# Fitting a nanobody to a charged, helical site on a CsbD family protein

The chemical problem here is a mixed surface. On this CsbD family protein from Guyparkeria, helices and short loops put glutamates, arginines and a lysine alongside aromatic rings. A binder has to cover some of that surface without stranding charged groups that water was already satisfying.

Target sequence: MSAGRRRLPTMKRAKLHRSSVMKWDHIAGNWRSFIGHAEEYWGKITGDEFAVLEGKKDELIGKIQARYGVSEQEAREQIQEFQKRMKEELGAEGVPKK

Starting nanobody (VHH): QVQLVETGGGLVQAGGSLRLSCAASGSISSIRSMGWFRQAPGKEREFVATIVWSSGNTYYADSVKGRFTISRDNGKNMVYLQMHSLKPEDTAIYYCAASKFIGPERAKFWDYWGQGTQVTVSS

Structure prediction before any mutation:
Amino acid sequence: MSAGRRRLPTMKRAKLHRSSVMKWDHIAGNWRSFIGHAEEYWGKITGDEFAVLEGKKDELIGKIQARYGVSEQEAREQIQEFQKRMKEELGAEGVPKK
Amino acid sequence: QVQLVETGGGLVQAGGSLRLSCAASGSISSIRSMGWFRQAPGKEREFVATIVWSSGNTYYADSVKGRFTISRDNGKNMVYLQMHSLKPEDTAIYYCAASKFIGPERAKFWDYWGQGTQVTVSS
């Protein structure tokens, strides 16, 4: 009598909303593991300079603005592109290997 | 959606100068940097120079600092590479590239590429 009460499988697992970027809280919580990737994107910022930021997004925004001469809006767009590329490379909850 | 066309390559004697041009067209509003890469036979494509679109800030590979100047034309979608004091080791296909990112030096982070223009420096 149990075969007739099958729960419908969940809908498609992948929903599109916000699936294109890795959340900043995840990056910040693993910041030291992400510094190497950050250096590839913003090569004018050193690893020691990234470490001092401690994953604080507002401080990273300011550093990008100062080093590259771009607006706050442009710096935020760059960080969003970084988050997108990190998800594409590592998945939503991935962490770079040491 | 972004097309890049390089011009200005050619044959030049060592110590000479050459200016490359790159015209960008299409959906260029998303572009944040443009730059030049080069590829010599048997080698991987290497970074040469980049310019941040909004600020005009420039960055160079160590091997070309002091000899090459990247610039852009205000009001046109043109980027230039002025090369001076050319050496035989500068011989390569030079590629114009564009990126949504402001300063990547790795070719894999550049979204759009031209077809390349040959620069040959004879001794």
């Amino acid at each position: 009598m149990s075969a007739g009460r099958r729960r419908l499988p969940t809908m498609k697992r992948a929903k599109l909303h916000r699936s294109s970027v890795m959340k900043w809280d995840h990056i910040a919580g693993n910041w030291r593991s992400f510094i190497g990737h950050a250096e590839e994107y913003w090569g004018k910022i050193t690893g020691d300079e990234f470490a001092v930021l401690e994953g604080k997004k507002d401080e990273l925004i300011g550093k990008i603005q100062a080093r590259y001469g771009v607006s706050e809006q442009e710096a935020r767009e760059q960080i969003q592109e970084f988050q997108k590329r990190m998800k594409e490379e590592l998945g939503a909850e991935g962490v770079p290997k040491k | 959606q972004v097309q890049l066309v390089e011009t200005g390559g050619g044959l030049v004697q060592a110590g000479g100068s050459l200016r490359l041009s790159c015209a960008a067209s299409g959906s260029i509003s998303s572009i944040r940097s443009m730059g030049w890469f080069r590829q010599a036979p048997g080698k991987e494509r290497e970074f040469v120079a980049t310019i941040v679109w909004s600020s005009g800030n420039t960055y160079y590979a160590d091997s070309v600092k002091g000899r090459f100047t990247i610039s852009r034309d205000n009001g046109k979608n043109m980027v230039y590479l002025q090369m001076h004091s050319l050496k035989p080791e500068d011989t390569a296909i030079y590629y114009c590239a564009a990126s949504k990112f402001i300063g990547p030096e790795r070719a894999k982070f550049w979204d759009y590429w031209g077809q390349g223009t040959q620069v040959t420096v004879s001794s």

All structures and changes in binding described here come from computation, not experiment. Numbering runs sequentially along each chain, with no antibody scheme. Each variant is built on, and compared with, the best design so far, which I call the reference.

## CDR3 and CDR2 between target Tyr41, Tyr68 and Arg85

The first variant is Ser55Val + Phe101Val. In CDR2, Ser55 hydrogen-bonds to the backbone of target Tyr68 and lies against Gly69. In CDR3, Phe101 rests on the target's Tyr41, Glu81 and Phe82. Binding drops, per the model, and the variant cannot be placed reliably. Losing a hydroxyl or shrinking a large side chain could each be responsible.

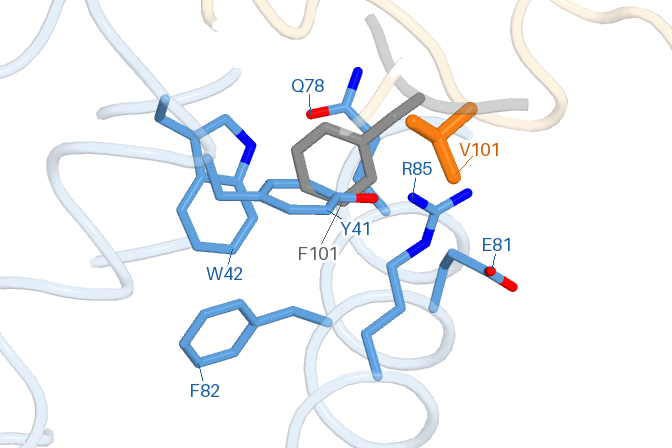
Phe101Val near target Tyr41, Glu81 and Phe82, with the old side chain gray, the new one orange and target residues blue. These views use one predicted model apiece and draw its polar contacts as dashes; the text counts only contacts that most of the models share.

Ile102Ala + Asp111Ser changes two CDR3 residues. Ile102 contacts target Tyr68 and Gln78, with a backbone hydrogen bond to the latter, while Asp111 forms a salt bridge with target Arg85. The predicted binding outlook is strongly negative. No dependable pose emerges, plausibly because nonpolar bulk and a charge pair go at once.

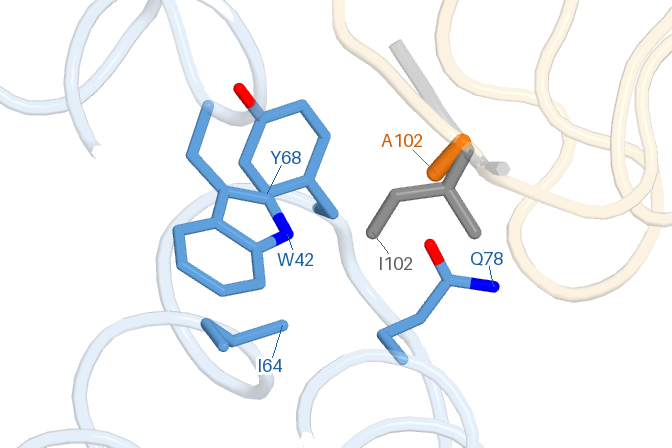
Ile102Ala laid onto the earlier design's pose, beside target Trp42, Tyr68 and Gln78.

Phe101Met revisits the ring lying on target Tyr41, Glu81 and Phe82. Predicted affinity is higher, and this becomes the reference. Methionine keeps Tyr41 and Glu81 and trades Phe82 for Trp42 and Arg85, while the backbone of binder Phe109 gains a hydrogen bond to Arg85. A long, flexible side chain probably follows this surface better than a rigid ring.

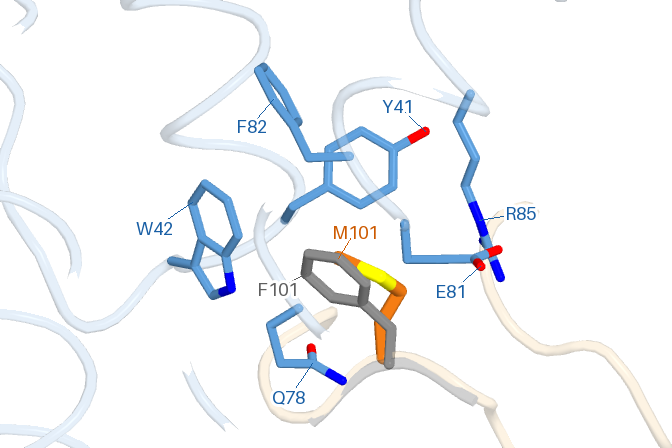
Phe101Met among target Tyr41, Trp42, Glu81, Phe82 and Arg85.

Asp111Tyr replaces the acid paired with target Arg85. The computed outcome is negative for binding. Tyrosine still hydrogen-bonds to Arg85 but offers no countercharge. Binder Phe109 loses its bond to that arginine, Met101 leaves target Trp42, and Tyr59 loses its bond to the backbone of target Arg67. The salt bridge may help seat the whole binder in this pose.

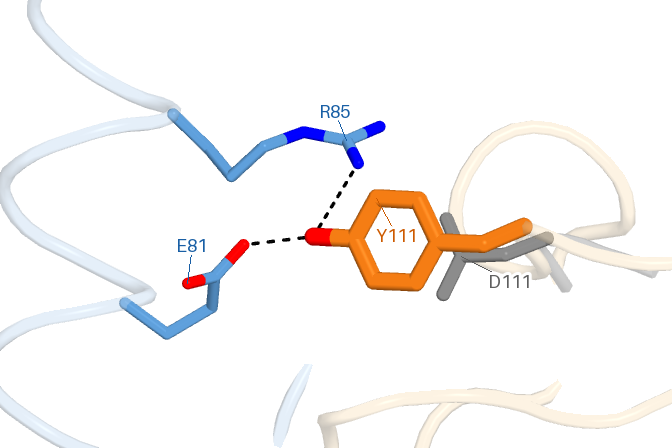
Asp111Tyr beside target Glu81 and Arg85.

Asn57Gln + Asp111Trp alters the same acid, plus a CDR2 asparagine that hydrogen-bonds to the backbone of target Tyr68. Modelled binding falls sharply. Gln57 merely leans on Tyr68, Trp111 only grazes Arg85, and binder Met101 and Phe109 both lose their hold on that arginine. This fits a preference for charge at 111, though the lost bond at 57 may contribute.

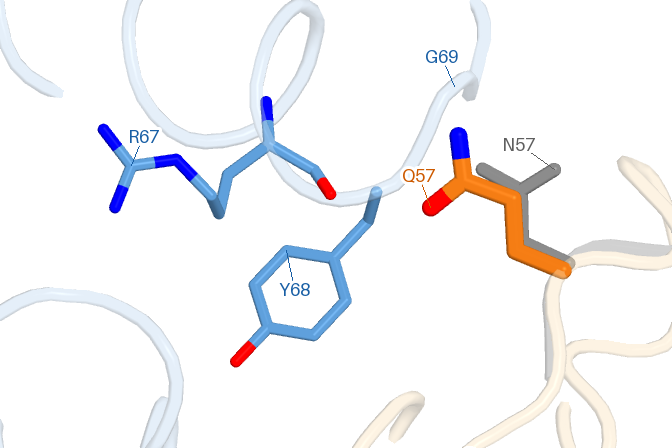
Asn57Gln beside target Arg67, Tyr68 and Gly69.

## CDR1 and the target's acidic helix

Arg32Ile replaces a CDR1 residue that lies along target Glu74 and forms a salt bridge with Glu77. The computed outlook for binding is very poor, with no trustworthy pose. A short hydrocarbon can neither reach as far nor pair with a carboxylate, which likely explains the loss.

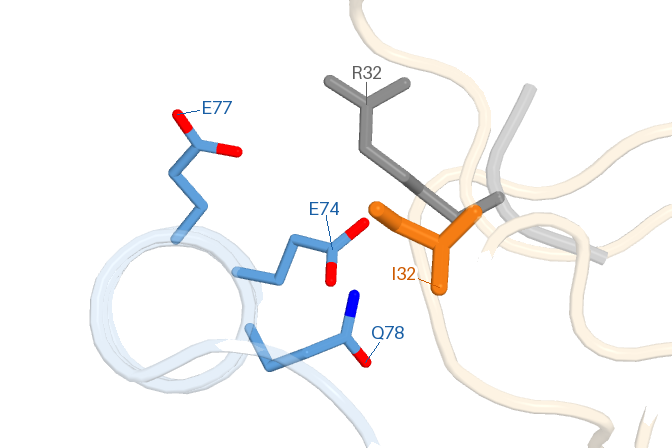
Arg32Ile facing target Glu74, Glu77 and Gln78.

Arg32Lys + Asn57Asp + Pro104Arg changes that arginine, the asparagine bonded to target Tyr68, and a CDR3 proline that brushes target Glu40 and Tyr41. Predicted affinity is far lower, and the placement is again uncertain. Keeping a positive charge at 32 is not enough in this combination, but lysine cannot be judged apart from the other two replacements.

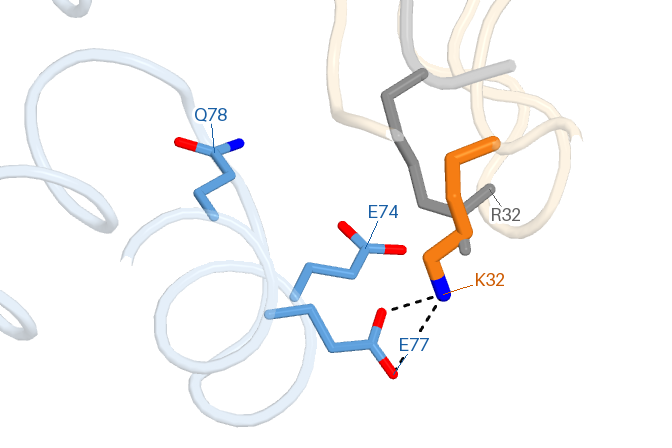
Arg32Lys facing target Glu74, Glu77 and Gln78.

## The loops around target Lys44 and Tyr68

Asn57Val + Tyr59Trp changes two CDR2 residues that hydrogen-bond to the target backbone, at Tyr68 and Arg67 respectively. Tyr59 also rests on target Lys44 and Tyr68. The computed outcome is positive for binding, so both enter the reference. The hydrogen bonds disappear, but both new side chains nestle against Lys44 and Tyr68, and binder Val52 now meets Tyr68 too. Covering the ring and the lysine's hydrocarbon stem appears to be worth more than those bonds.

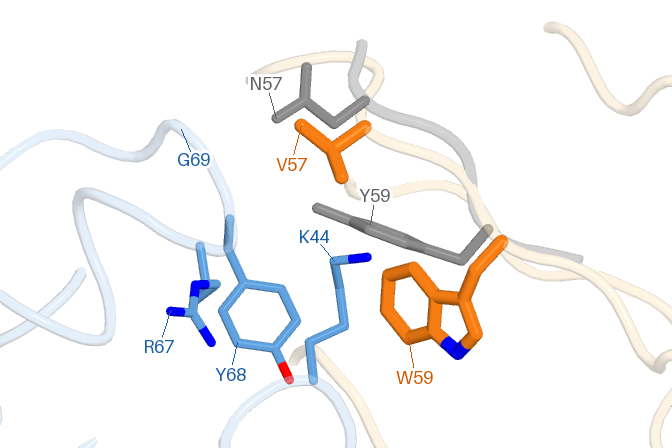
Tyr59Trp and Asn57Val beside target Lys44, Arg67, Tyr68 and Gly69.

Ile102Pro + Glu105Pro puts two prolines into CDR3. Ile102 touches target Tyr68, Val70 and Gln78 and bonds to Gln78 through its backbone, while Glu105 skims target Glu40. Binding weakens in the model. Pro102 meets target Tyr41, Trp42, Tyr68 and Gln78, but Pro105 only brushes Gly43. Backbone bonds from binder 100 and 102 to Gln78 go, as does Val52's contact with Tyr68. Those losses may outweigh the new packing in this loop.

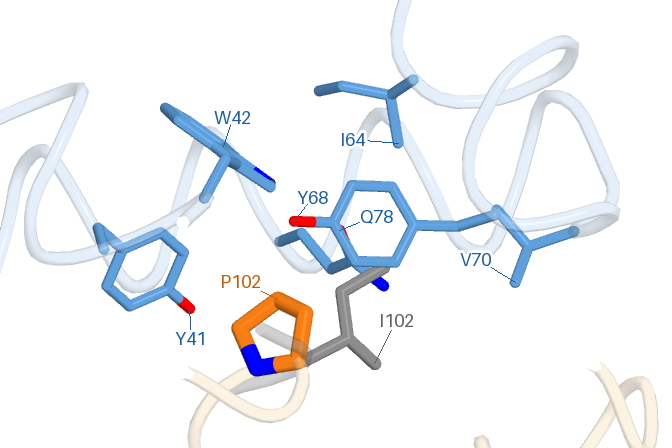
Ile102Pro among target Tyr41, Trp42, Tyr68, Val70 and Gln78.

Ser54Ala + Val57Ala + Gly103Ala spans CDR2 and CDR3. Ser54 hydrogen-bonds to target Glu74, Val57 sits on target Lys44 and Tyr68, and Gly103 lightly touches target Tyr41, Gly43 and Tyr68. The predicted outlook is markedly negative. Ala54 and Ala103 make only glancing contact, Ala57 makes none consistently, and binder Val52 comes off Tyr68. Thinning out CDR2 is a plausible cause.

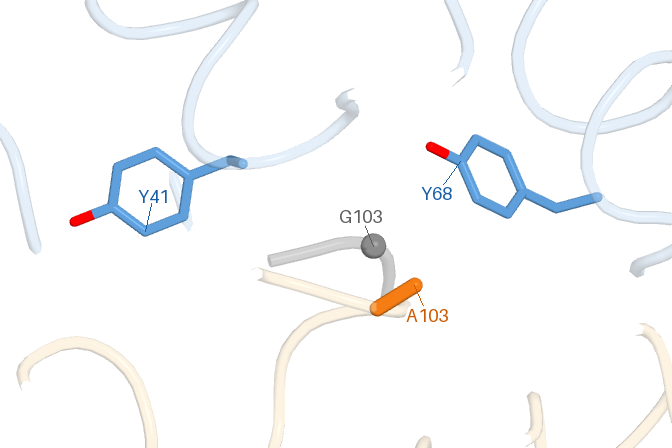
Gly103Ala beside target Tyr41 and Tyr68.

Ile102Pro + Gly103Ala combines replacements from the previous two variants, changing the isoleucine on target Tyr68, Val70 and Gln78 and the lightly engaged glycine next to it. Predicted affinity is higher, and the pair is carried forward.

The pose shifts. Pro102 sits among target Tyr41, Trp42, Tyr68 and Gln78, binder Ala103 and Glu105 reach target Lys44, and Trp59 adds target Arg67. Arg32 switches its salt bridge from target Glu77 to Glu74 and lies against Gln78. Ser54's hydrogen bond and the backbone bonds to Gln78 are lost. Both replacements restrict the backbone, so together they may favor a better-fitting loop shape. Their earlier results show how much the accompanying replacements matter.

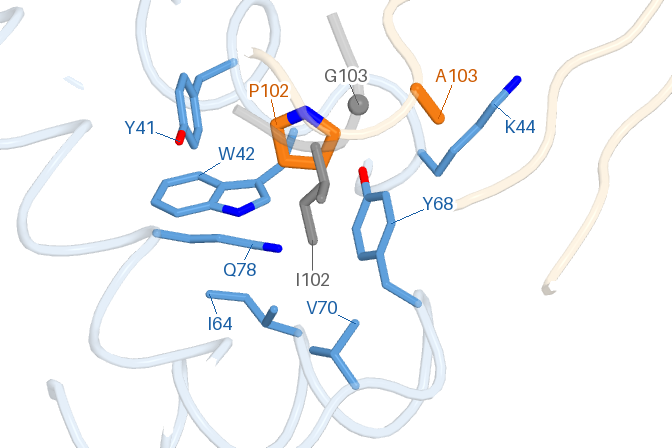
Ile102Pro and Gly103Ala near target Tyr41, Trp42, Lys44, Tyr68 and Gln78.

## Across the site, from target Glu74 to Glu40

Arg32Tyr + Pro102Glu replaces the partner of target Glu74 and the proline among target Tyr41, Trp42 and Tyr68. The computed outcome is heavily negative for binding, with no reliable pose. Removing a salt bridge and pushing a carboxylate among aromatic rings are both likely to be costly.

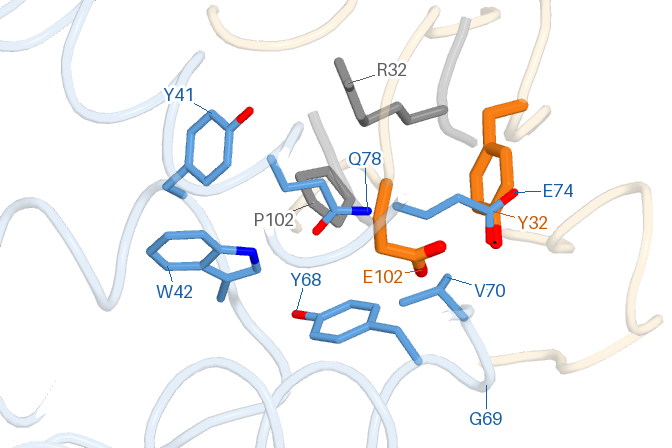
Pro102Glu and Arg32Tyr with target Tyr41, Trp42, Tyr68, Glu74 and Gln78.

In Val52Ile + Ser54Leu + Glu105Pro, the outgoing valine touches target Tyr68, the serine grazes target Val70 and Glu74, and the glutamate pairs with target Lys44. Binding rises, per the model, making this the reference. Ile52 stays on Tyr68, Leu54 lies against Glu74, and Pro105 settles on target Glu40 and Gly43. Added nonpolar contact seems to compensate for the lost salt bridge, though no one replacement can take the credit. Unlike in its earlier appearance, Pro105 now packs against the target, perhaps because the pose has changed.

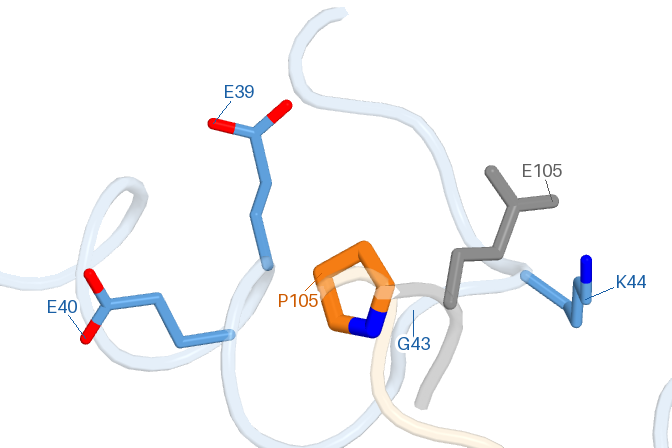
Glu105Pro beside target Glu39, Glu40, Gly43 and Lys44.

Arg32Met + Ala103Ser changes the arginine on target Glu74 and Gln78 and the alanine on target Lys44. The modelled binding outlook is much worse. Met32 keeps Gln78 and Ser103 keeps Lys44, but the salt bridge is gone and binder Leu54 loses Glu74 as well. The missing charge is the likelier cause, since methionine keeps much of arginine's length.

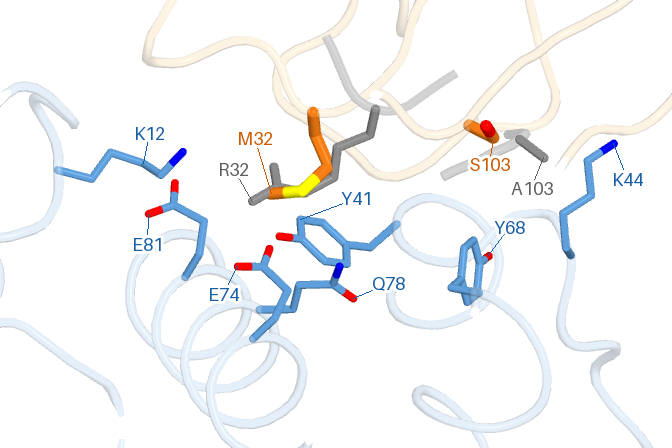
Arg32Met and Ala103Ser with target Lys44, Tyr68, Glu74 and Gln78.

Trp59Tyr + Pro104Asn restores the original residue at 59, where tryptophan spans target Lys44, Arg67 and Tyr68, and replaces a proline that skims target Glu40, Tyr41 and Gly43. Predicted affinity is much lower, and no pose is convincing. The smaller ring may cover too little, or CDR3 may need the proline's rigidity.

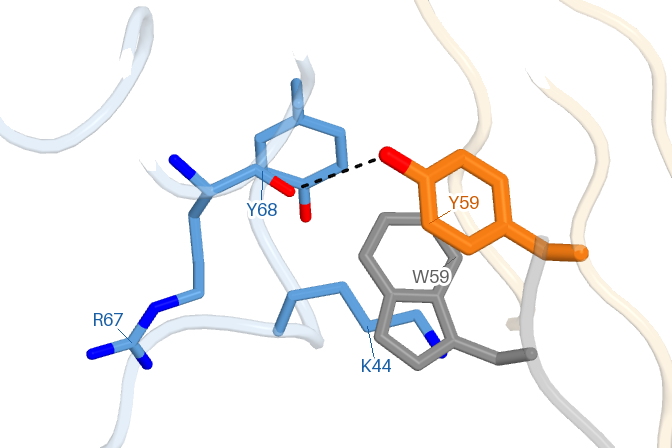
Trp59Tyr beside target Lys44, Arg67 and Tyr68.

Trp59Gln + Pro105Leu removes that tryptophan along with the proline on target Glu40 and Gly43. The computed effect on binding is large and negative. Gln59 only brushes target Lys44, Leu105 finds no lasting contact, and binder Ala103 loses Lys44. Glutamine lacks a broad ring face, and leucine's failure to engage suggests that proline supplies shape as well as nonpolar surface.

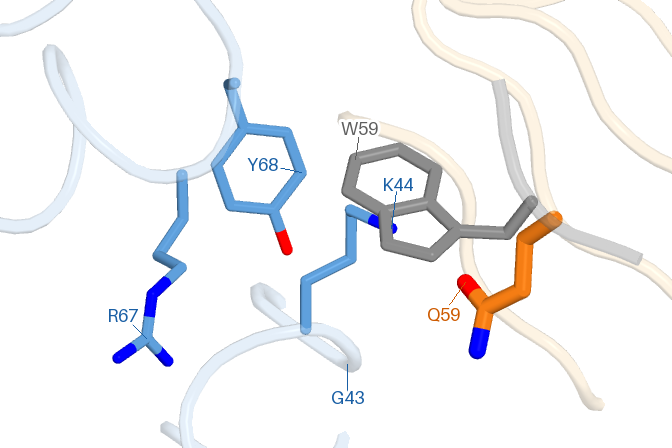
Trp59Gln near target Gly43, Lys44, Arg67 and Tyr68.

## Binder position 52 against target Tyr68

Ile52Thr changes a side chain resting on target Tyr68. Modelled binding drops steeply. Threonine hardly reaches the tyrosine, and binder Trp59 loses target Arg67. Threonine is branched like valine and isoleucine, which both pack here, so its hydroxyl is probably the problem.

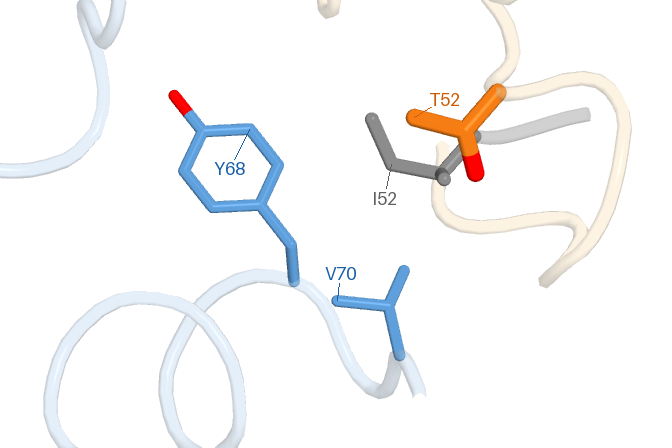
Ile52Thr beside target Tyr68 and Val70.

Ile52Ser changes the same contact with target Tyr68. The predicted outlook is strongly negative, and the binder has no credible placement. Serine is polar and smaller still, supporting the inference that this position needs hydrocarbon bulk.

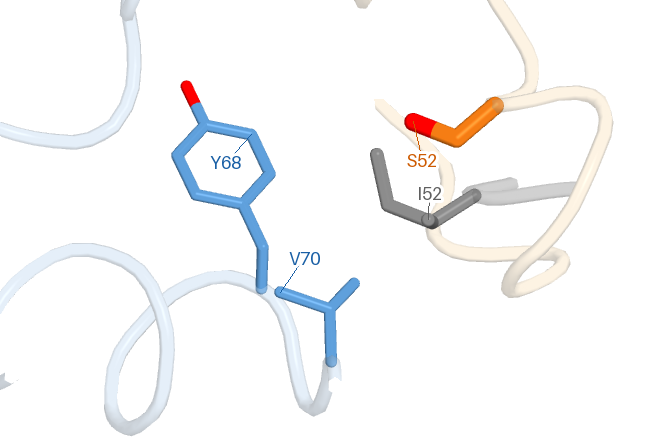
Ile52Ser beside target Tyr68 and Val70.

## What this target wants from a binder

The best design carries Val52Ile + Ser54Leu + Asn57Val + Tyr59Trp + Phe101Met + Ile102Pro + Gly103Ala + Glu105Pro. It is predicted to bind far better than the start, and its interface is modelled with confidence.

Final nanobody: QVQLVETGGGLVQAGGSLRLSCAASGSISSIRSMGWFRQAPGKEREFVATIIWLSGVTWYADSVKGRFTISRDNGKNMVYLQMHSLKPEDTAIYYCAASKMPAPPRAKFWDYWGQGTQVTVSS

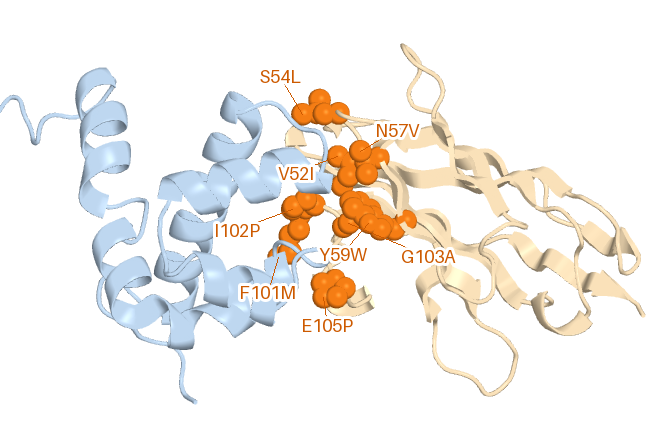
The whole final complex, with the target pale blue, the binder pale orange and side chains that differ from the start as orange spheres.

The predictions favor nonpolar cover around target Tyr68, supplied by binder Ile52, Val57, Trp59 and Pro102. Trp59 also spans target Lys44 and Arg67, while Ser55 keeps a hydrogen bond to Tyr68's backbone. In CDR3, they favor flexible Met101 against target Tyr41 and Arg85, followed by compact, constrained residues: Pro102 among the aromatics, Ala103 on target Lys44, and Pro105 on target Glu40 and Gly43. Apart from Met101, these replacements succeed in groups, so their individual contributions remain uncertain.

The target's acids call for countercharges. Binder Arg32 pairs with Glu74, which Leu54 also touches, and binder Arg106 pairs with Glu40, though position 106 is never varied. Asp111 is preferred to tyrosine in the earlier pose, but its salt bridge is not among the final contacts.

The predictions argue most clearly against small polar residues at binder position 52 and against removing the charge at 32. On combined replacements alone, they also discourage shrinking Val57 or Trp59, putting an acid at 102, and replacing Pro104 or Pro105.